A binder to the antibiotic biosynthesis monooxygenase from Actinomycetes faces a mixed chemical problem. The site studied here spans a helix and neighbouring strands and loops, where small and hydrophobic side chains lie among charged ones, so nonpolar surface must be covered without stranding polar groups. The binder was a nanobody, numbered sequentially along its chain rather than by an antibody convention. All structures and effects on binding described here were computed, not measured.

Target sequence: MSIVTVLDITFIADKAEEALGLFDDILVATRAFEGCEGVDVLVQQDDKTRVLVIERWASIEADTAYRAWRASEGPSPLAAYIAAAPTVRFFDPR

Starting nanobody: QVQLVETGGGLVQPGGSLRLSCTASGFSFSTQYPTWYRQAPGKQRELVAVISPIRGVTNYTDSVRGRFTISRDNTKNMVYLQMNSLKPEDTAVYYCNVLLLDSWGQGTQVTVSS

The two are predicted to dock like this:
């Protein structure tokens, strides 16, 4: 059953543009991962450090396998750009 | 400030069991992917288990699948690792964390020795 994950990320203020460039590179593998149906990156209009990452997954199992794979690669280079621990919420497509 | 505290390690014989606990402050496990990692002497830290935040879907590295169970109690902001059928190759310092966070606790030592 498909799901949507929404990651809410706050980047460090003077590093946000660099972080988004790095994120574009990271998302190449995300979009290619088995079960990924697409990813959209949304930047808040009145605060460019606030970003939502909308990920569509074929199943929660595919999402969880992707997270395990990223965890197994070691530290994410994006971690140095993040001002606070990101949060994740799950949504069912309607 | 983010803080992670691992407990429950110890010395155990092969075939034995241990339950590890992890507490966190500065964030909530309920909006994260809680993880356990381990690091044996001279090796890189490796993933052991991941659990999804709401539905509790789990994923394990192959060497522990069927023997270890990751779980959580969001009301206490805690994550656990139940380790059964322990083997000498499970000897390591165990760490909990969440994805995209580069802040680590001291870990808890697990030693499996005959």
């Amino acid at each position: 059953m498909s799901i949507v994950t929404v990651l809410d990320i706050t980047f460090i203020a003077d590093k946000a543009e660099e972080a988004l460039g790095l994120f574009d590179d990271i998302l190449v593998a995300t979009r290619a991962f088995e079960g990924c149906e697409g990813v959209d990156v949304l930047v808040q209009q009145d605060d460019k450090t606030r970003v939502l990452v909308i990920e569509r997954w074929a199943s929660i199992e595919a999402d969880t396998a992707y997270r395990a794979w990223r965890a197994s690669e070691g530290p994410s280079p994006l971690a140095a750009y993040i001002a606070a621990a990101p949060t994740v919420r799950f949504f069912d497509p309607r | 400030q983010v803080q992670l505290v691992e407990t429950g390690g110890g010395l155990v014989q092969p075939g034995g069991s241990l339950r590890l606990s992890c507490t966190a402050s500065g964030f909530s496990f309920s909006t994260q992917y809680p993880t356990w990692y381990r690091q044996a002497p001279g090796k890189q830290r490796e993933l052991v288990a991941v659990i999804s935040p709401i539905r509790g879907v789990t994923n394990y590295t192959d060497s522990v699948r069927g023997r270890f169970t990751i779980s959580r109690d969001n009301t206490k902001n805690m994550v656990y690792l139940q380790m059964n059928s322990l083997k000498p190759e499970d000897t390591a310092v165990y760490y909990c964390n969440v994805l995209l966070l580069d802040s680590w606790g001291q870990g808890t030592q697990v030693t499996v020795s005959s």

In the starting model, CDR1 met the target's strand around Val88, CDR2 and the framework lay along the helix from Ile60 to Ser72, and CDR3 reached that helix and the loop around Pro86. Each variant was compared with its parent, the best design up to that point. All substitutions were in the nanobody.

## Gln32→Met

In CDR1, Gln32 formed a hydrogen bond to the backbone of target Pro86. The predicted effect of replacing it with methionine was positive, and this variant became the parent. Met32 lay against the same proline, while binder Pro53 lost contact with target Val88. Nonpolar contact at this loop was apparently worth more than an exposed hydrogen bond, for which water competes.

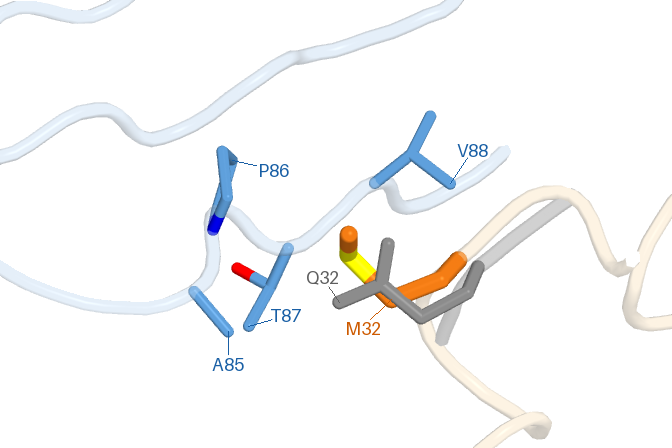
Gln32→Met beside target Pro86 and Thr87, with the old side chain gray, the new one orange and target residues blue, as in all close-ups. Here and below, any dashes link polar atoms that lie close in one sampled model; some don't hold up in repeat predictions, and the text doesn't count them.

## Phe27→Arg

Phe27 of CDR1 only grazed target Ala85. Arginine here was predicted to be highly deleterious, and the complex could no longer be placed reliably. So marginal a contact does not explain the result, but a phenylalanine at this position often supports the fold of CDR1 itself.

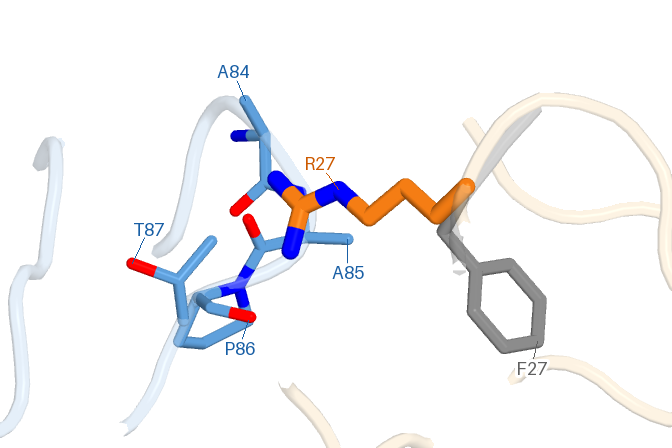
Phe27→Arg, overlaid on the parent's pose, near target Ala85 and Pro86.

## Val50→Ser and Arg55→Leu

Within CDR2, Val50 rested on target Ala68, and Arg55 brushed target Ile3 and Ile60. Predicted binding was far weaker with both substitutions, and no dependable arrangement of the complex emerged. Serine may have removed useful nonpolar cover from the helix, although its effect could not be separated from that of the leucine.

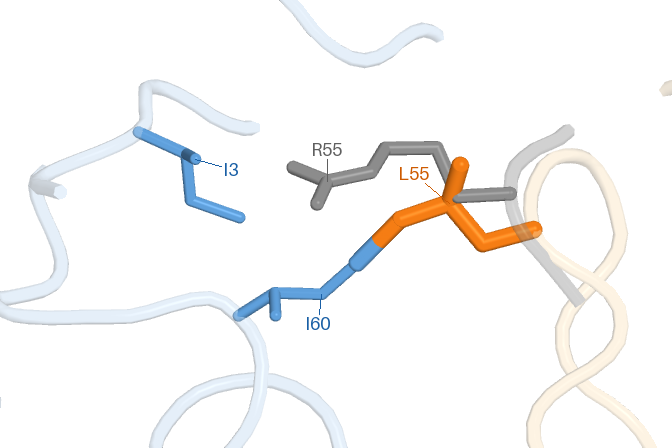
Arg55→Leu near target Ile3 and Ile60.

## Thr31→Asn and Asn59→Thr

Thr31 of CDR1 touched target Thr87 and made a backbone-to-backbone hydrogen bond with target Val88, while Asn59 of CDR2 met target Ala68. The exchange was predicted to diminish binding. Both new residues kept those interactions, and binder Met32 gained target Ala85, but binder Leu100 and Leu101 lost target Ile82 and Ala85, respectively. A looser CDR3 may account for the cost, which could not be assigned to either substitution.

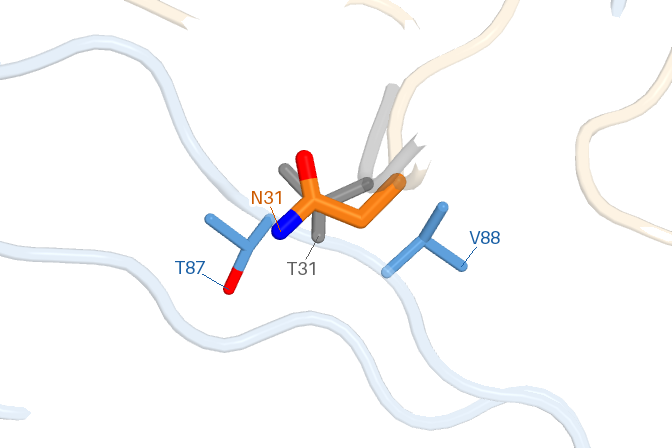
Thr31→Asn beside target Thr87 and Val88.

## Leu99→Tyr

Leu99 of CDR3 sat against Arg67 and Ala71 of the target helix. Tyrosine was predicted to be beneficial and was carried forward. It engaged target Arg70 instead, and binder Ser52 and Ile54 gained contact with target Ile60. An aromatic ring offers a flat face to an arginine side chain, and its hydroxyl tolerates solvent, which plausibly suited this charged patch.

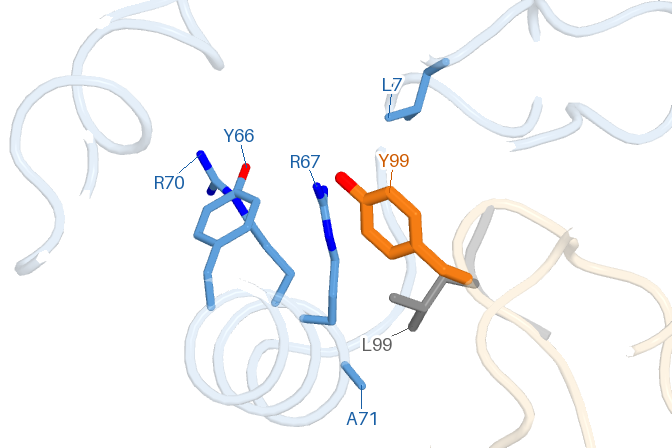
Leu99→Tyr among target Arg67, Arg70 and Ala71.

## Pro53→Val

Pro53 of CDR2 lay against target Phe90. With valine in its place, predicted binding was weaker. The Phe90 contact survived, so the contacts offered no explanation; proline may have held the CDR2 turn in a favorable shape.

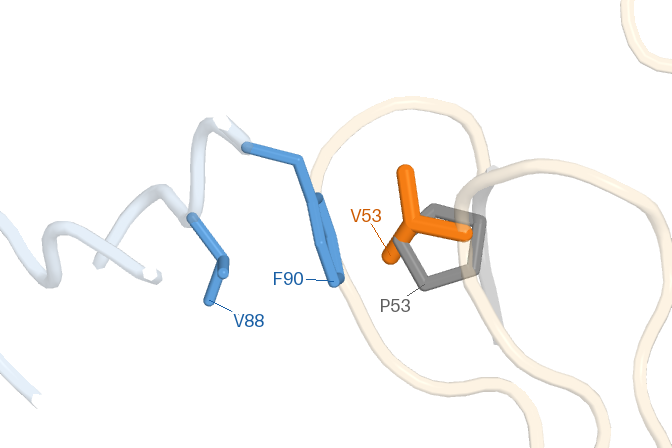
Pro53→Val next to target Val88 and Phe90.

## Asn59→Ile

Asn59, which touched target Ala68, was changed on its own to isoleucine. This was predicted to be harmful. Ile59 spread across target Thr64, Ala65 and Ala68, yet binder Ser52 and Ile54 both lost target Ile60. A β-branched side chain may have fitted poorly here, gaining local contact at the expense of the rest of CDR2.

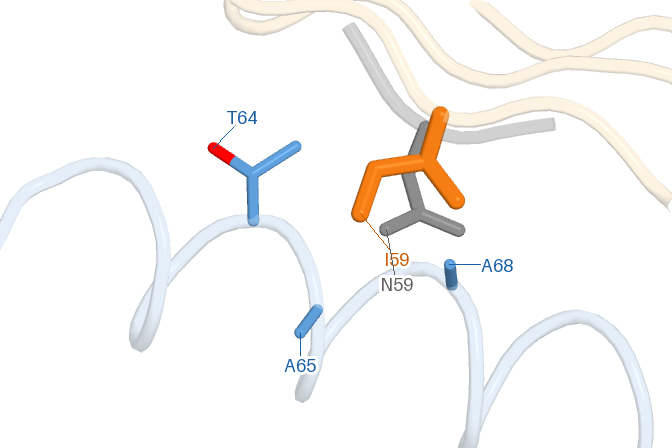
Asn59→Ile over target Thr64, Ala65 and Ala68.

## Arg55→Gly

In this parent, Arg55 leaned on target Ile60. Removing its side chain was predicted to be neutral, and the parent was retained. Gly55 made no persistent contact with the target, and binder Ile54 also left Ile60, suggesting that these peripheral contacts contributed little.

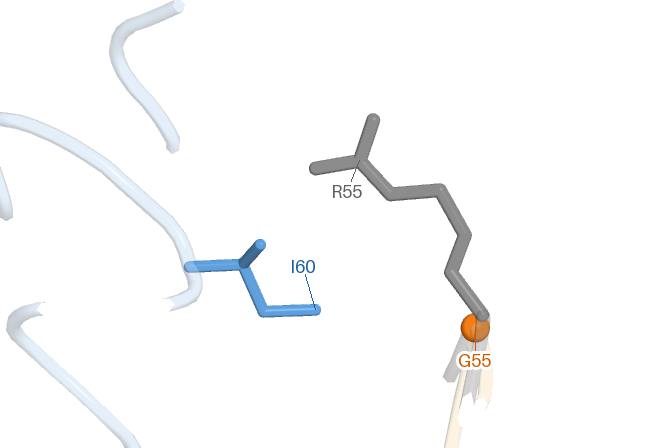
Arg55→Gly near target Ile60.

## Ser52→Ile

The small Ser52 of CDR2 also bordered target Ile60. Isoleucine had a strongly negative predicted effect. It reached target Thr64 and Phe90, and binder Arg55 formed a salt bridge with target Asp92. However, binder Tyr33, Ile54 and Val57 lost close contact with target Asp63, Ile60 and Glu61, respectively. The added bulk probably wedged the binder away from the start of the helix.

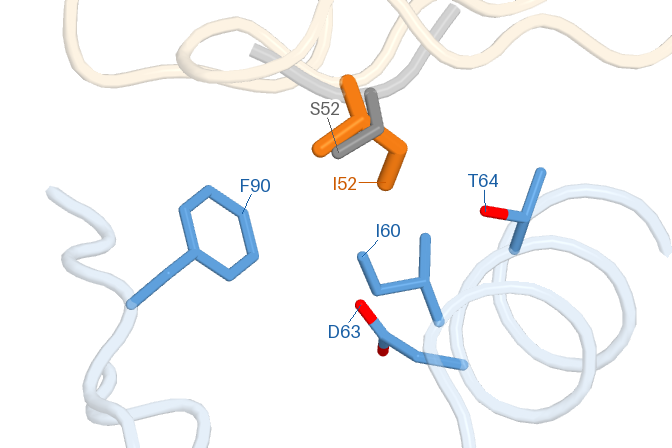
Ser52→Ile among target Ile60, Asp63, Thr64 and Phe90.

## Tyr33→Arg

Tyr33 of CDR1 bridged the target's helix and strand, hydrogen-bonding to Asp63 and Arg67 while lying against both, as well as Val88 and Phe90. Arginine was predicted to diminish binding severely, leaving the binder's position uncertain. A flexible cation presumably could not replace a ring that served polar and nonpolar neighbours at once.

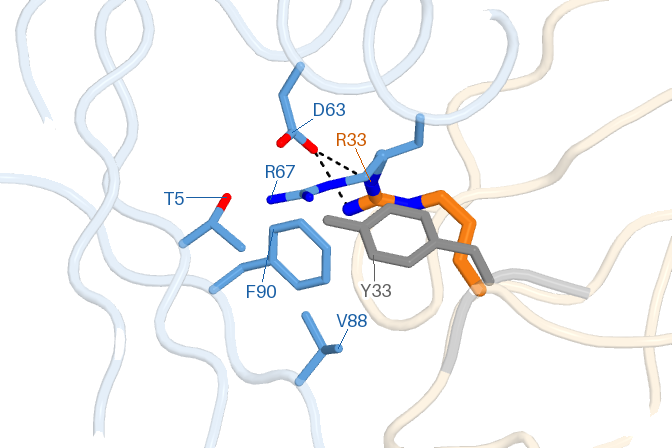
Tyr33→Arg amid target Asp63, Arg67, Val88 and Phe90.

## Asn59→Ile and Leu100→Met

Asn59 met target Ala68, and Leu100 of CDR3 occupied a hydrophobic patch formed by target Leu78, Ile82 and Pro86. The paired substitutions were predicted to be deleterious. Ile59 again covered target Thr64, Ala65 and Ala68, Met100 kept Leu78 and Pro86 but not Ile82, and binder Ile54 lost target Ile60. Since Ile59 alone had been unfavorable, the methionine's own effect remained unresolved.

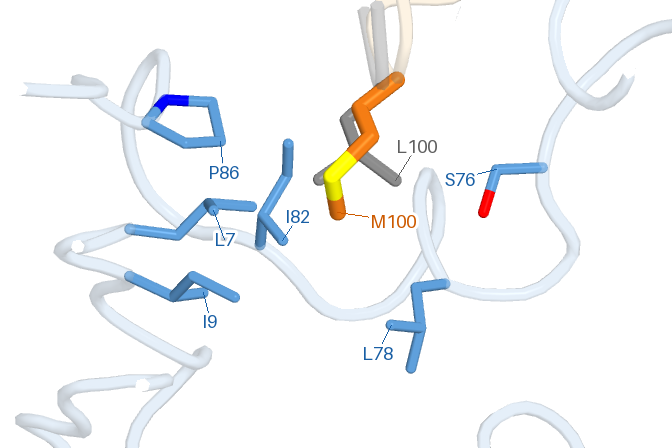
Leu100→Met near target Leu78, Ile82 and Pro86.

## Thr35→Met and Ile54→Ala

Thr35 of CDR1 scarcely reached target Ala71, whereas Ile54 of CDR2 contacted target Ile60 and Phe90. Together, the substitutions were predicted to boost binding, and both passed into the new parent. Met35 extended to target Arg67 and Ala71, and Ala54 kept both of the isoleucine's partners. Binder Tyr99 gained target Arg67, Met32 shifted from target Pro86 to Ala85, and Ser52 left target Ile60. Methionine may have filled a gap while alanine eased crowding, but neither was tested alone.

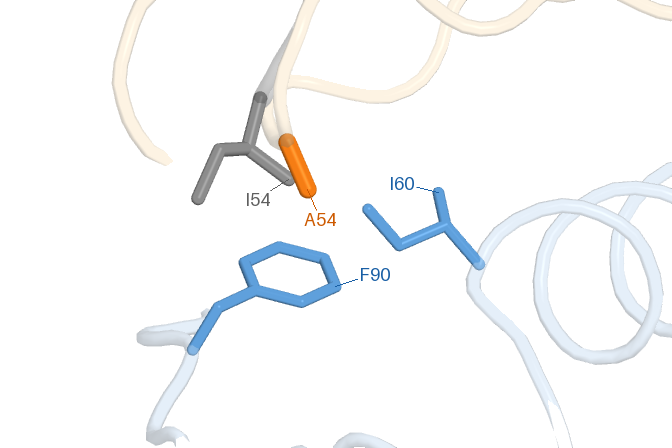
Ile54→Ala beside target Ile60 and Phe90.

## Tyr33→Ile

In the new parent, Tyr33 still linked target Asp63 and Arg67 with Val88 and Phe90. The predicted effect of isoleucine was negative. Ile33 touched only Arg67 and Val88, without the hydrogen bonds, and binder Tyr99 lost target Arg70. Added contacts from binder Met32 and Val50 did not compensate. Hydrophobicity alone seemed insufficient without the tyrosine's reach and hydroxyl.

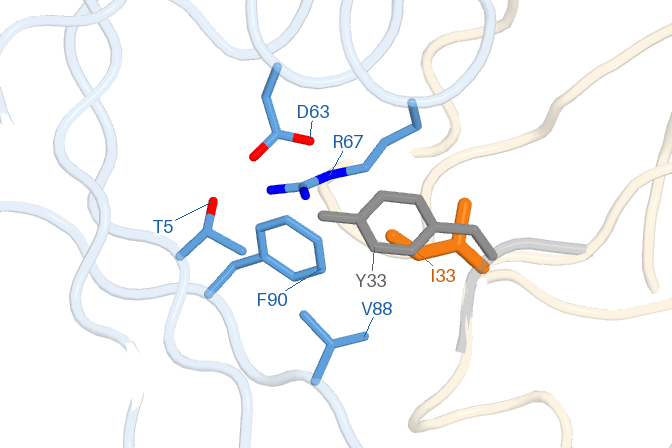
Tyr33→Ile amid target Asp63, Arg67, Val88 and Phe90.

## Tyr33→Arg with Met35 and Ala54 present

The same tyrosine, with its contacts to target Asp63, Arg67, Val88 and Phe90, was again replaced by arginine. Predicted binding was much weaker. Arg33 formed a salt bridge with Asp63 and touched Val88, but it lay close to the like charge of Arg67 and missed Phe90. Binder Ala54 also lost target Ile60. Repulsion and the missing ring probably outweighed the new ion pair.

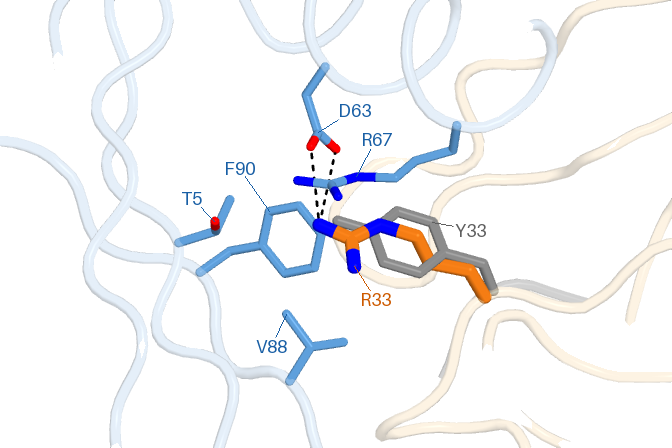
Tyr33→Arg near target Asp63, Arg67 and Phe90.

## Arg55→Val and Leu101→Ala

Arg55 contacted target Ile60, and Leu101 of CDR3 contacted target Ala85. Shortening both was predicted to be harmless, though without benefit, so the parent stood. Each new side chain only skimmed its former partner. As with glycine at position 55, this suggested that the rim of the interface tolerated trimming.

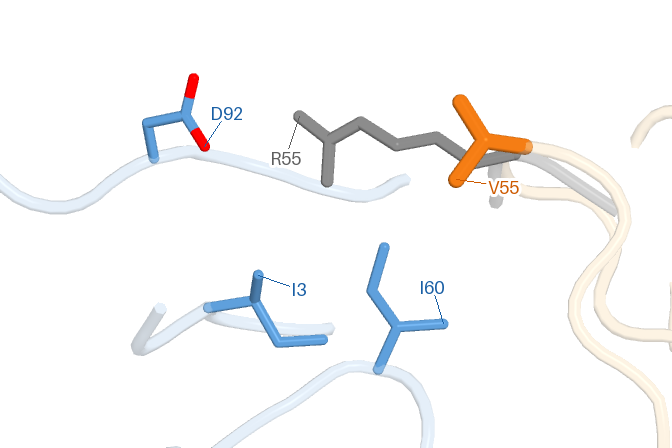
Arg55→Val near target Ile3, Ile60 and Asp92.

## Thr31→Leu and Val50→Asn

Thr31 lay along the target strand at Thr87 and Val88, and Val50 covered target Ala68. This combination was predicted to be very harmful. Leu31 preserved the backbone hydrogen bond and added target Arg89, while Asn50 stayed on Ala68 and hydrogen-bonded to the backbone of target Thr64. Binder Leu47 and Asn59, however, lost target Ser72 and Ala68, respectively. Burying a polar group against the helix may have been costly, as suspected for Ser50, but neither substitution at position 50 was isolated.

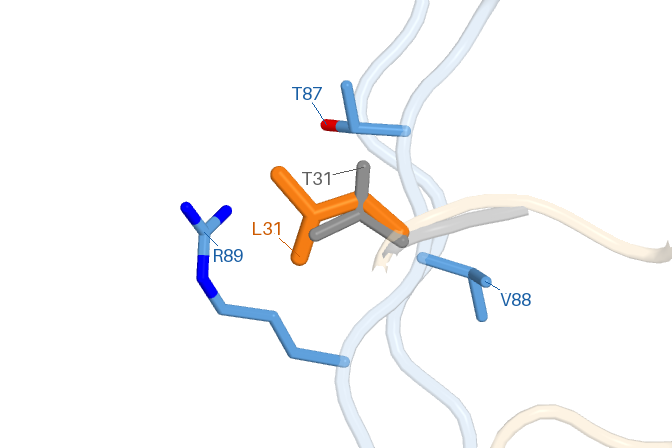
Thr31→Leu along target Thr87, Val88 and Arg89.

## Pro53→Val with Met35 and Ala54 present

Pro53, still against target Phe90, was changed to valine in the current parent. The predicted effect was strongly negative. Val53 retained Phe90 and binder Met32 regained target Pro86, so the contacts again left the result unexplained. With alanine next door, the turn may have depended even more on proline's rigidity.

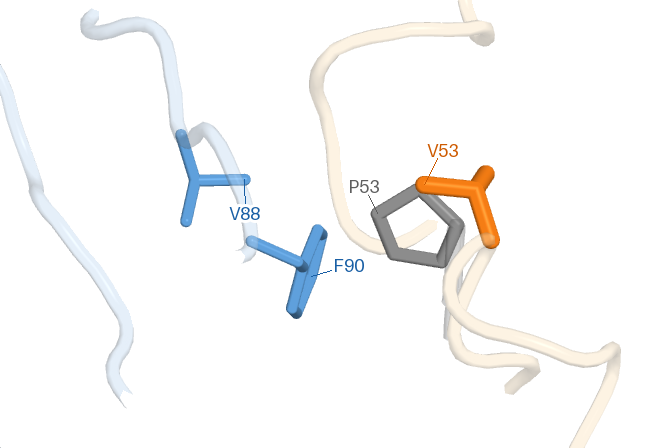
Pro53→Val beside target Val88 and Phe90.

## Ala54→Ile and Tyr99→Leu

Ala54 touched target Ile60 and Phe90, and Tyr99 lay against target Arg67 and Arg70. Restoring both starting residues was predicted to diminish binding. Ile54 kept only Phe90, Leu99 made just glancing contact with target Arg67 and Pro86, and binder Met35 lost Arg67. This agreed with the earlier advantage of tyrosine, although the share due to position 54 was unknown.

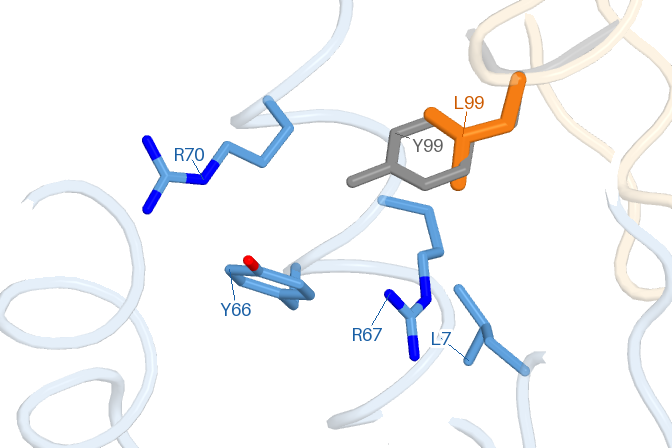
Tyr99→Leu near target Tyr66, Arg67 and Arg70.

## The resulting design and the target's preferences

The best design overall carried Gln32→Met, Thr35→Met, Ile54→Ala and Leu99→Tyr. Its interface was modelled with confidence, and its predicted binding was far stronger than that of the starting nanobody.

Final nanobody: QVQLVETGGGLVQPGGSLRLSCTASGFSFSTMYPMWYRQAPGKQRELVAVISPARGVTNYTDSVRGRFTISRDNTKNMVYLQMNSLKPEDTAVYYCNVYLLDSWGQGTQVTVSS

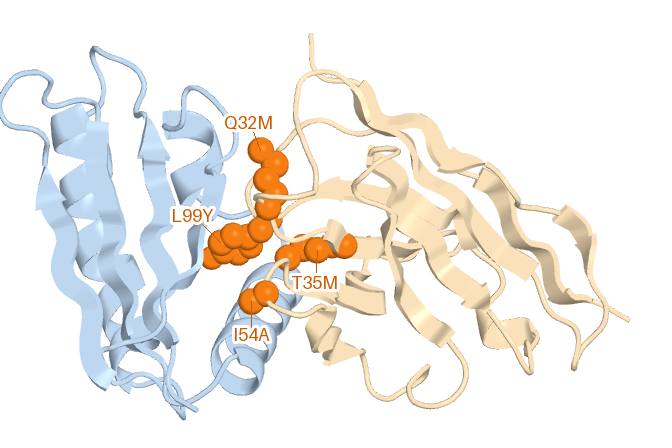
The final complex, with the target pale blue, the binder pale orange and side chains that differ from the start shown as orange spheres.

The predictions favored an interface centred on binder Tyr33, its ring against target Val88 and Phe90 and its hydroxyl serving Asp63 and Arg67. They also favored tyrosine at binder position 99 beside the helix arginines, methionine at 32 beside target Ala85 and Pro86, and, as a pair, Met35 and Ala54. CDR2 fared best with a small residue at 52, proline at 53 and asparagine at 59. The preferred design kept the backbone pairing of binder Thr31 with target Val88, and nonpolar cover from binder Tyr37, Leu47 and Val50 over target Ala68 and Ala71, though these were not tested individually. Binder position 55, and probably 101, was permissive.

The predictions disfavored arginine at binder positions 27 and 33, bulk at 52, isoleucine at 33 or 59, loss of Pro53 and, less certainly, polar residues at 50. A new salt bridge or hydrogen bond gave no net predicted benefit where the surrounding fit suffered.